Single replacements in a nanobody against a Porphyromonas stress-response A/B barrel domain-containing protein

The target was a stress-response A/B barrel domain-containing protein from Porphyromonas, possibly one domain of it: MALKHYVLFGFQTEISEEKKRGLLKDIQKDFHNLPEQIVELQDLRIEININPNEQYDFILIATVADLSALSIYAKHEAHQILVQKYIKPYCSLRACVDTQE

The starting nanobody, numbered sequentially along its chain like the target, was: QVQLVESGGGLVQAGDSLRLSCAASGLTFSDYLMGWFRQAPGREREFVASISDIGVPIYGTDSVKGRFAISRDNAKNTMYLQMNSLKPEDTAVYYCAARNYAIWSRDWDYWGQGTQVTVSS

Predicted starting complex, target first:
């Protein structure tokens, strides 16, 4: 039994398309490394939006055991470093849903 | 009441420098993305630069990035725009803006009244 944490992110409109493409590559690379650093994080995937008519640029899909594990992941230093590096400076839209399998 | 007050504008010659300041009050400054926009007569407002709470800048064009430097001092609740090698095309009203990180929106929450920068040839 696992909890899925889905977060949609959109970049600030002021960021160029070239910069967005570079950010997406770096985000995907760095976030995919988090499960090796955070024991409570069972899996993490970044998937990129391909539909130009939608306003979100990517989705983060994290798998944890429960809401307690989600809290530990969210507060973990390795996760917070990436939030400070990629999310706070560049993202302006966020939507989230948590589901249980 | 949130207020953003720009200062440092004026009339200068091409090639000169100016430093704009934006003093913020009525908000917790470190909770905000801060930004500079400008609007020339008859033109739409354009993004100049922004700076995150931890000092990460974003610039609107490569020309601005090479000549302008945005910074912030969270202890003084103040953001700055250092504008070097000014050109006549930089002539505009420059606006300070703030966006709350806790509100996920592309809208900017607060705006200053603007400061005029005029660059003569």

All structures and binding outcomes described here were computed, and none was measured.

The first candidate replaced R with K at position 106, in the binder's CDR3, and the predicted change in binding was a large decrease. R106 had hydrogen bonded to the backbone of target F11 and Q55 and to target S92, packed against target T13 and L93, and formed a salt bridge with target D57. With K106, the complex could not be modelled reliably. Lysine keeps the positive charge but lacks the flat guanidinium group that donates hydrogen bonds in several directions, so charge alone was probably insufficient here.

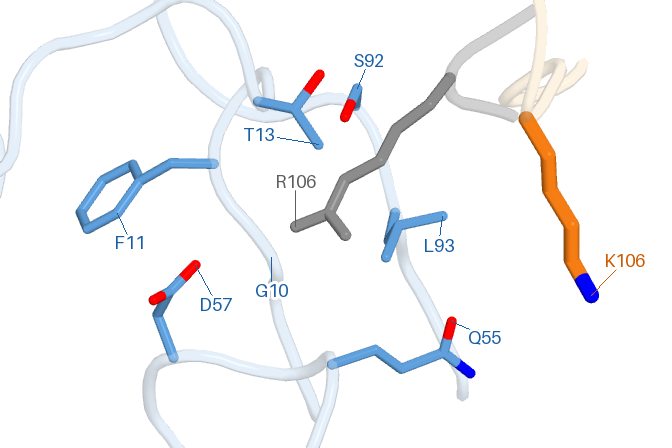
R to K at position 106 near target F11, Q55, D57 and S92, with the old side chain in gray, the new one in orange and target residues in blue. These views use one predicted model apiece and draw its polar contacts as dashes; the description keeps to bonds found in a majority of the models.

For V to Y at position 56, in CDR2, the predicted outcome for engagement of the target was a severe loss. Binder V56 had rested against P89 in a target loop, whereas the tyrosine candidate had no dependable binding geometry. A compact aliphatic group suits the nonpolar ring of proline, and the much larger phenol may have been hard to accommodate.

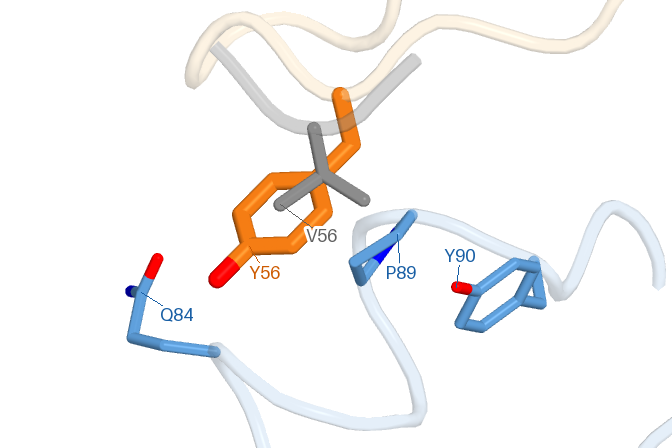
V to Y at position 56, with target Q84, P89 and Y90.

Once S was replaced by Y at position 105, in CDR3, the predicted interaction was undermined. Binder S105 had shared a main-chain hydrogen bond with S92 in a target strand, and the placement of the new candidate was uncertain. Tyrosine can make the same backbone bond in principle, which suggested that its bulk hindered the close approach of the two chains.

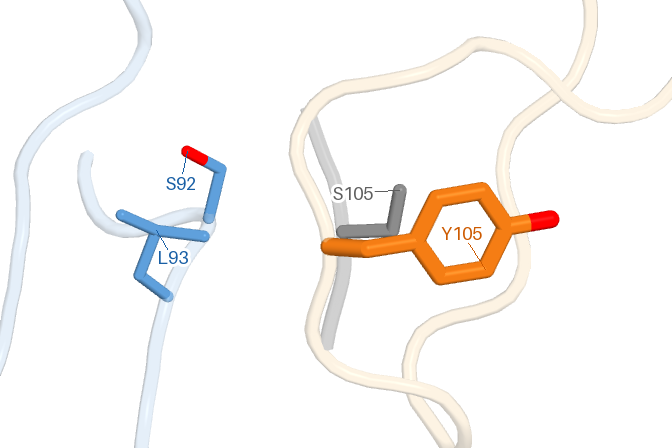
S to Y at position 105, with target S92 and L93.

The expected effect on affinity of W to L at position 104, also in CDR3, was strongly detrimental. The tryptophan had lain along target C91, S92, L93 and R94, and no convincing arrangement emerged with leucine. Although hydrophobic, leucine probably could not cover this stretch as the broad indole ring had.

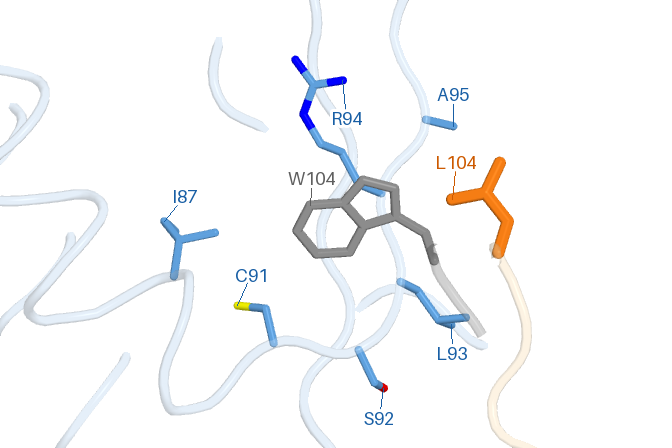
W to L at position 104, with target C91, S92, L93 and R94.

Against the parent sequence, still the starting design, P to S at position 57 in CDR2 was predicted to give a better binder. Binder P57 had made no consistent contact, and S57 only grazed target Y90. So faint a contact hardly explained the gain, which may instead have come from freeing the backbone of proline's constraint. This candidate became the parent sequence.

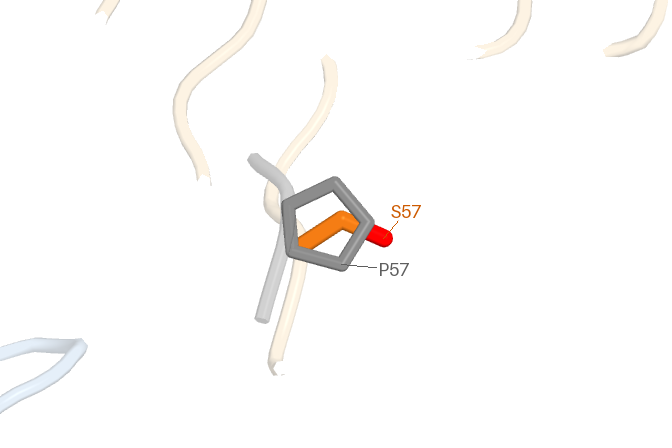
P to S at position 57, with no target residue near enough to be drawn.

When D was replaced by E at position 107, in CDR3, predicted affinity held about level. Neither residue made a lasting contact with the target, so lengthening the side chain while keeping its negative charge apparently mattered little. The parent sequence retained D107.

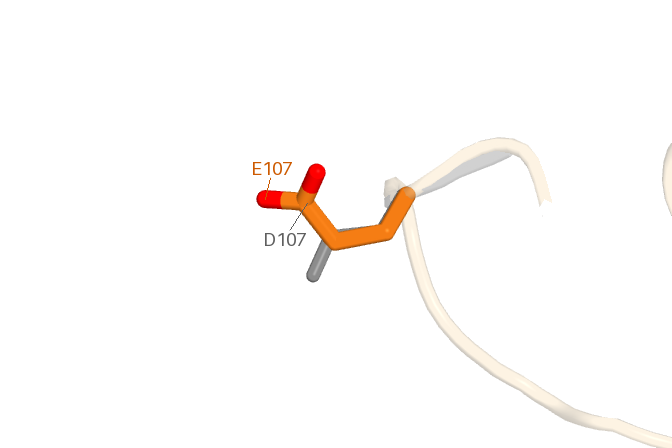
D to E at position 107, with no target residue in drawing range.

For S to M at position 57, the computed change in binding was negligible. The marginal contact of binder S57 with target Y90 disappeared, and methionine formed no stable contact of its own. The similar performance of such different side chains supported the inference that the earlier gain came from removing proline. S57 was kept.

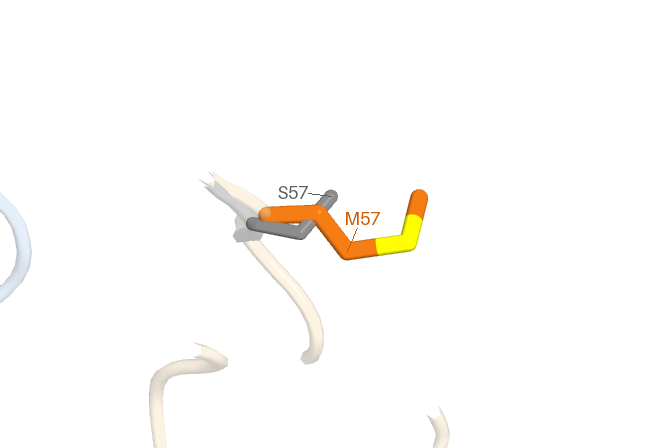
S to M at position 57, with no target residue close enough to appear.

The modelled outcome of V to F at position 56 was a loss of target engagement. In the parent sequence, V56 packed against target P89 and Y90. F56 kept P89 but exchanged Y90 for Q84 and K85 in the target helix, while the salt bridge between binder R106 and target D57 was lost. As with tyrosine, the ring may have been too large, here apparently shifting the binder enough to disturb CDR3.

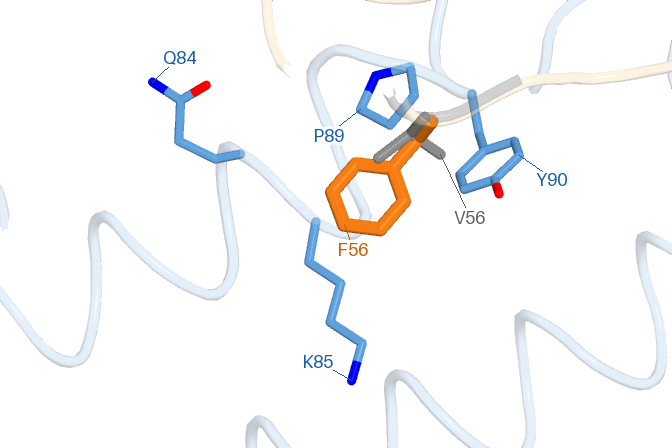
V to F at position 56, with target Q84, K85, P89 and Y90.

With L replaced by G at position 33, in CDR1, the computed interaction was greatly weakened. Binder L33 had only brushed target Q12, K88 and P89, yet the glycine candidate could not be positioned with confidence. Those light contacts did not account for the size of the loss. The leucine may have supported the neighboring binding loops, a role that glycine, with no side chain, could not fill.

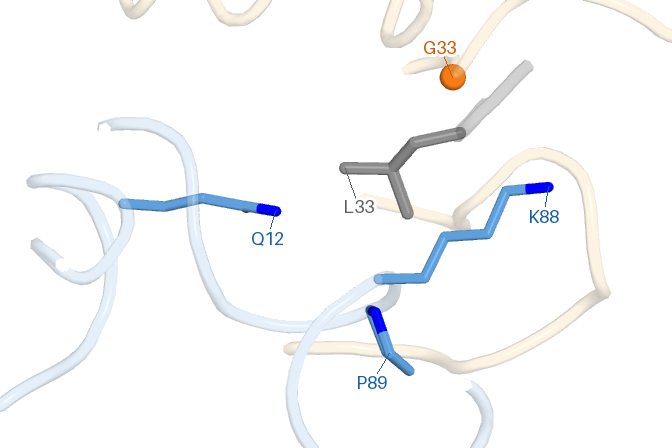
L to G at position 33, with target Q12, K88 and P89.

The predicted effect on affinity of Y to D at position 101, in CDR3, was detrimental. Binder Y101 had packed against target K88, which D101 scarcely reached. Binder W108 gained packing against target E14, but binder F37, S52 and I54 lost theirs against target E14, P89 and Q84, respectively. An aromatic face alongside the lysine's hydrocarbon chain seemed more useful here than a short side chain of opposite charge.

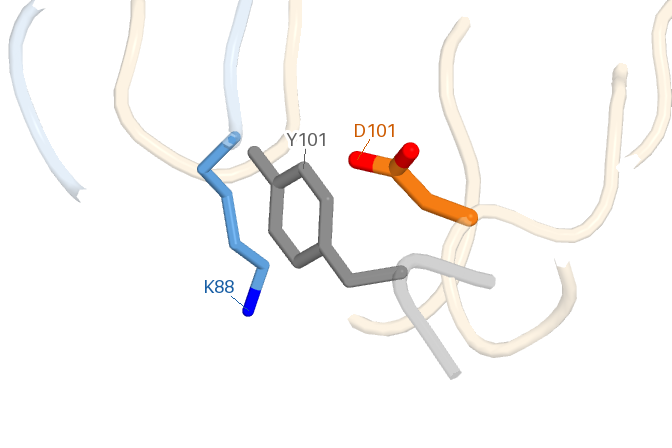
Y to D at position 101, with target K88.

Relative to the parent sequence, L to V at position 33 was predicted to leave a much poorer binder. The light contacts of leucine with target Q12, K88 and P89 gave way to no persistent contact at all. Valine is hydrophobic but shorter and branched nearer the backbone, so this result and that for glycine pointed to a need for leucine's length and shape.

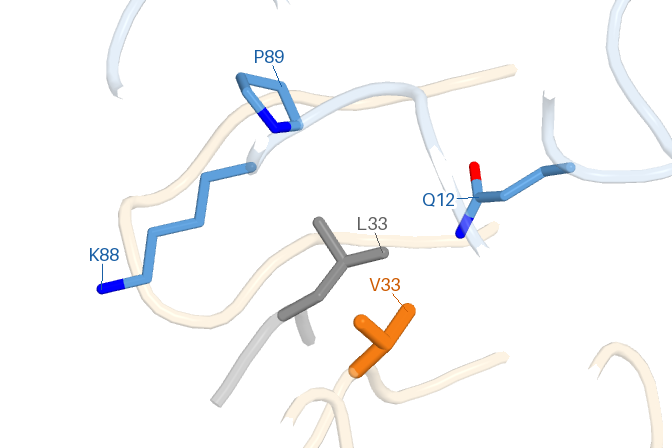
L to V at position 33, with target Q12, K88 and P89.

When R was exchanged for D at position 106, predicted affinity fell steeply. The arginine had bonded to the backbone of target F11 and Q55, packed against target T13 and L93, and paired with target D57. No trustworthy complex was obtained with aspartate. This short, negative side chain cannot donate the same hydrogen bonds and would probably be repelled by target D57.

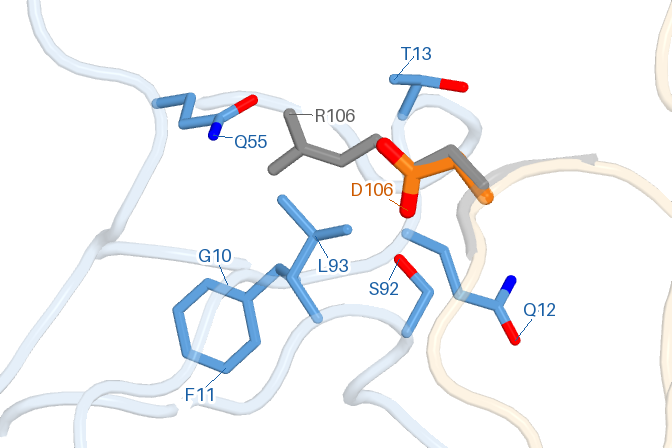
R to D at position 106, with the candidate overlaid on the parent's pose near target F11, Q55, S92 and L93.

The predicted change in binding for S to P at position 105 was a decrease. The main-chain hydrogen bond to target S92 gave way to glancing contacts with target S92 and L93, and binder R106 lost its salt bridge with target D57. Proline has no amide hydrogen and restricts the backbone, either of which could have spoiled the pairing. Together with the tyrosine result, this suggested a preference for a small residue with an ordinary backbone.

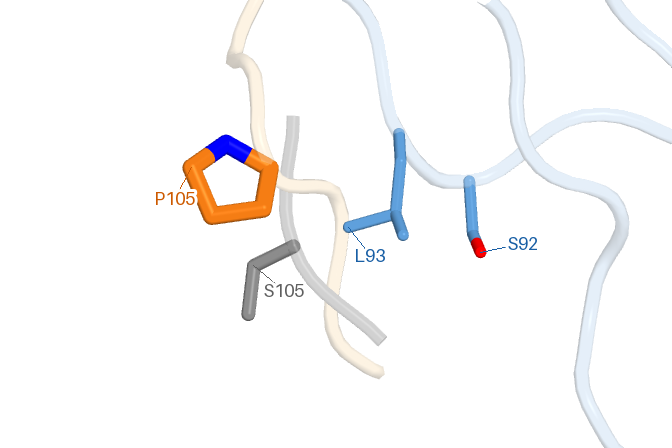
S to P at position 105, with target S92 and L93.

For I to G at position 54, in CDR2, the computed outcome for engagement of the target was an improvement. Binder I54 had packed against Q84 in the target helix, whereas G54 made only slight contact with it. The contacts therefore did not explain the gain. Glycine may have let the loop turn more easily, or removed a hydrophobic group poorly matched to a polar glutamine. This candidate, which also carried S57, became the parent sequence.

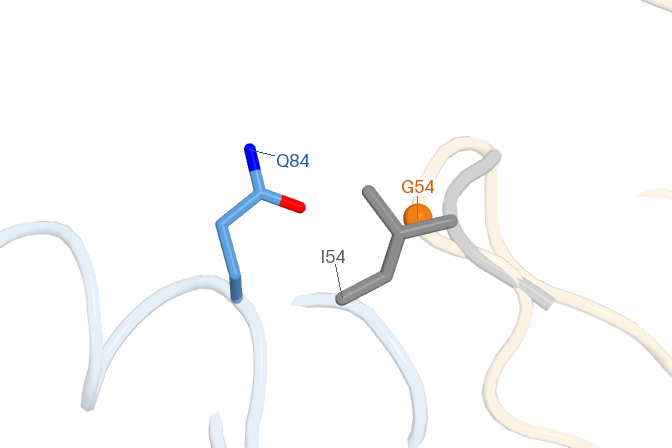
I to G at position 54, with target Q84.

Once L was changed to P at position 33, the predicted interaction was severely undermined. Leucine had again lain at the fringe of target Q12, K88 and P89, and the proline candidate had no well-defined placement. Like glycine and valine, proline lacks the reach of leucine, and it may also have distorted the binder's backbone.

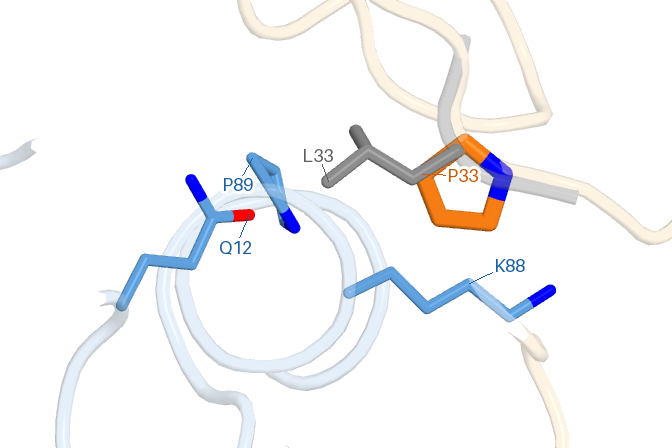
L to P at position 33, with the candidate overlaid on the parent's pose near target Q12, K88 and P89.

The modelled effect on affinity of R to F at position 106 was highly detrimental. F106 packed against target L93, as arginine had, and against target T13, but the bonds to the backbone of target F11 and Q55 and the salt bridge with target D57 were gone. Binder W108 also lost its hydrogen bond to target E14. Taken with lysine and aspartate, phenylalanine suggested that the site required arginine's combination of length, charge and hydrogen bonding.

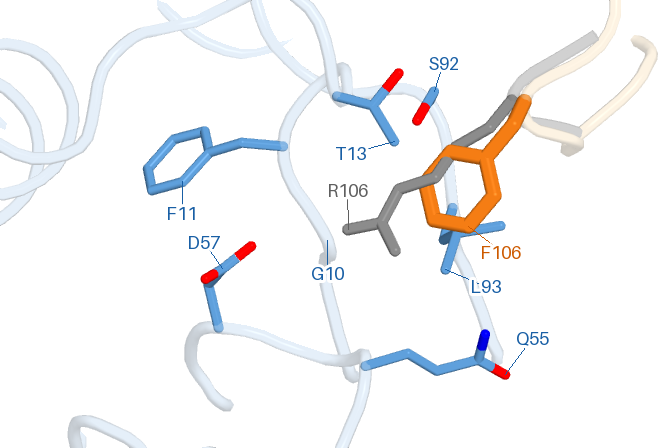
R to F at position 106, with target F11, T13, Q55, D57 and L93.

The best design overall combined P to S at position 57 with I to G at position 54. It had a confidently modelled interface and was predicted to bind far better than the starting nanobody. Its sequence was: QVQLVESGGGLVQAGDSLRLSCAASGLTFSDYLMGWFRQAPGREREFVASISDGGVSIYGTDSVKGRFAISRDNAKNTMYLQMNSLKPEDTAVYYCAARNYAIWSRDWDYWGQGTQVTVSS

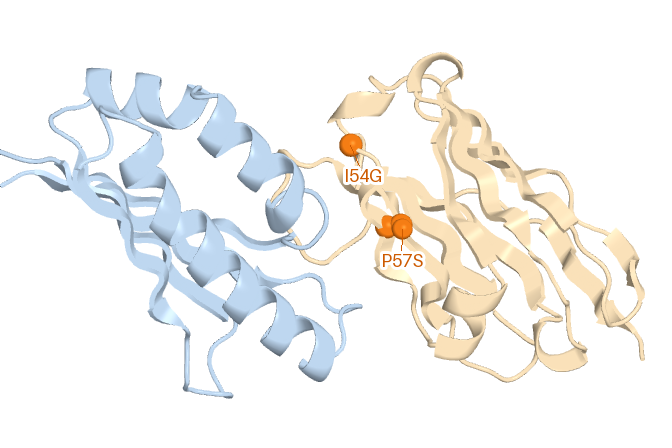
The final complex, with the target in pale blue, the binder in pale orange and the replacements at positions 54 and 57 as orange spheres.

The predictions favored an interface carried by CDR3, with arginine at binder position 106 to engage target D57 and the backbone of target F11 and Q55, tryptophan at 104 to cover target C91 to R94, and a small non-proline residue at 105 to pair with target S92. They also favored an aromatic residue at binder position 101 against target K88, compact valine at 56 against target P89 and Y90, and leucine at 33 despite its light contacts.

Other modelled contacts were not tested by replacement. Binder F37, F47 and W108 met target E14, binder D53 formed a salt bridge with target K88, and binder R99 bonded to the backbone of target C91. Binder S52 packed against target P89, and binder I58 against target I15 and Y90.

The predicted gains came from CDR2, where glycine at 54 and serine or methionine at 57 were favored without adding substantial contact, and position 107 accepted either acidic residue. The predictions argued against aromatic rings at binder positions 56 and 105, proline at 57 and 105, smaller residues at 33, 101 and 104, and even a conservative replacement of R106.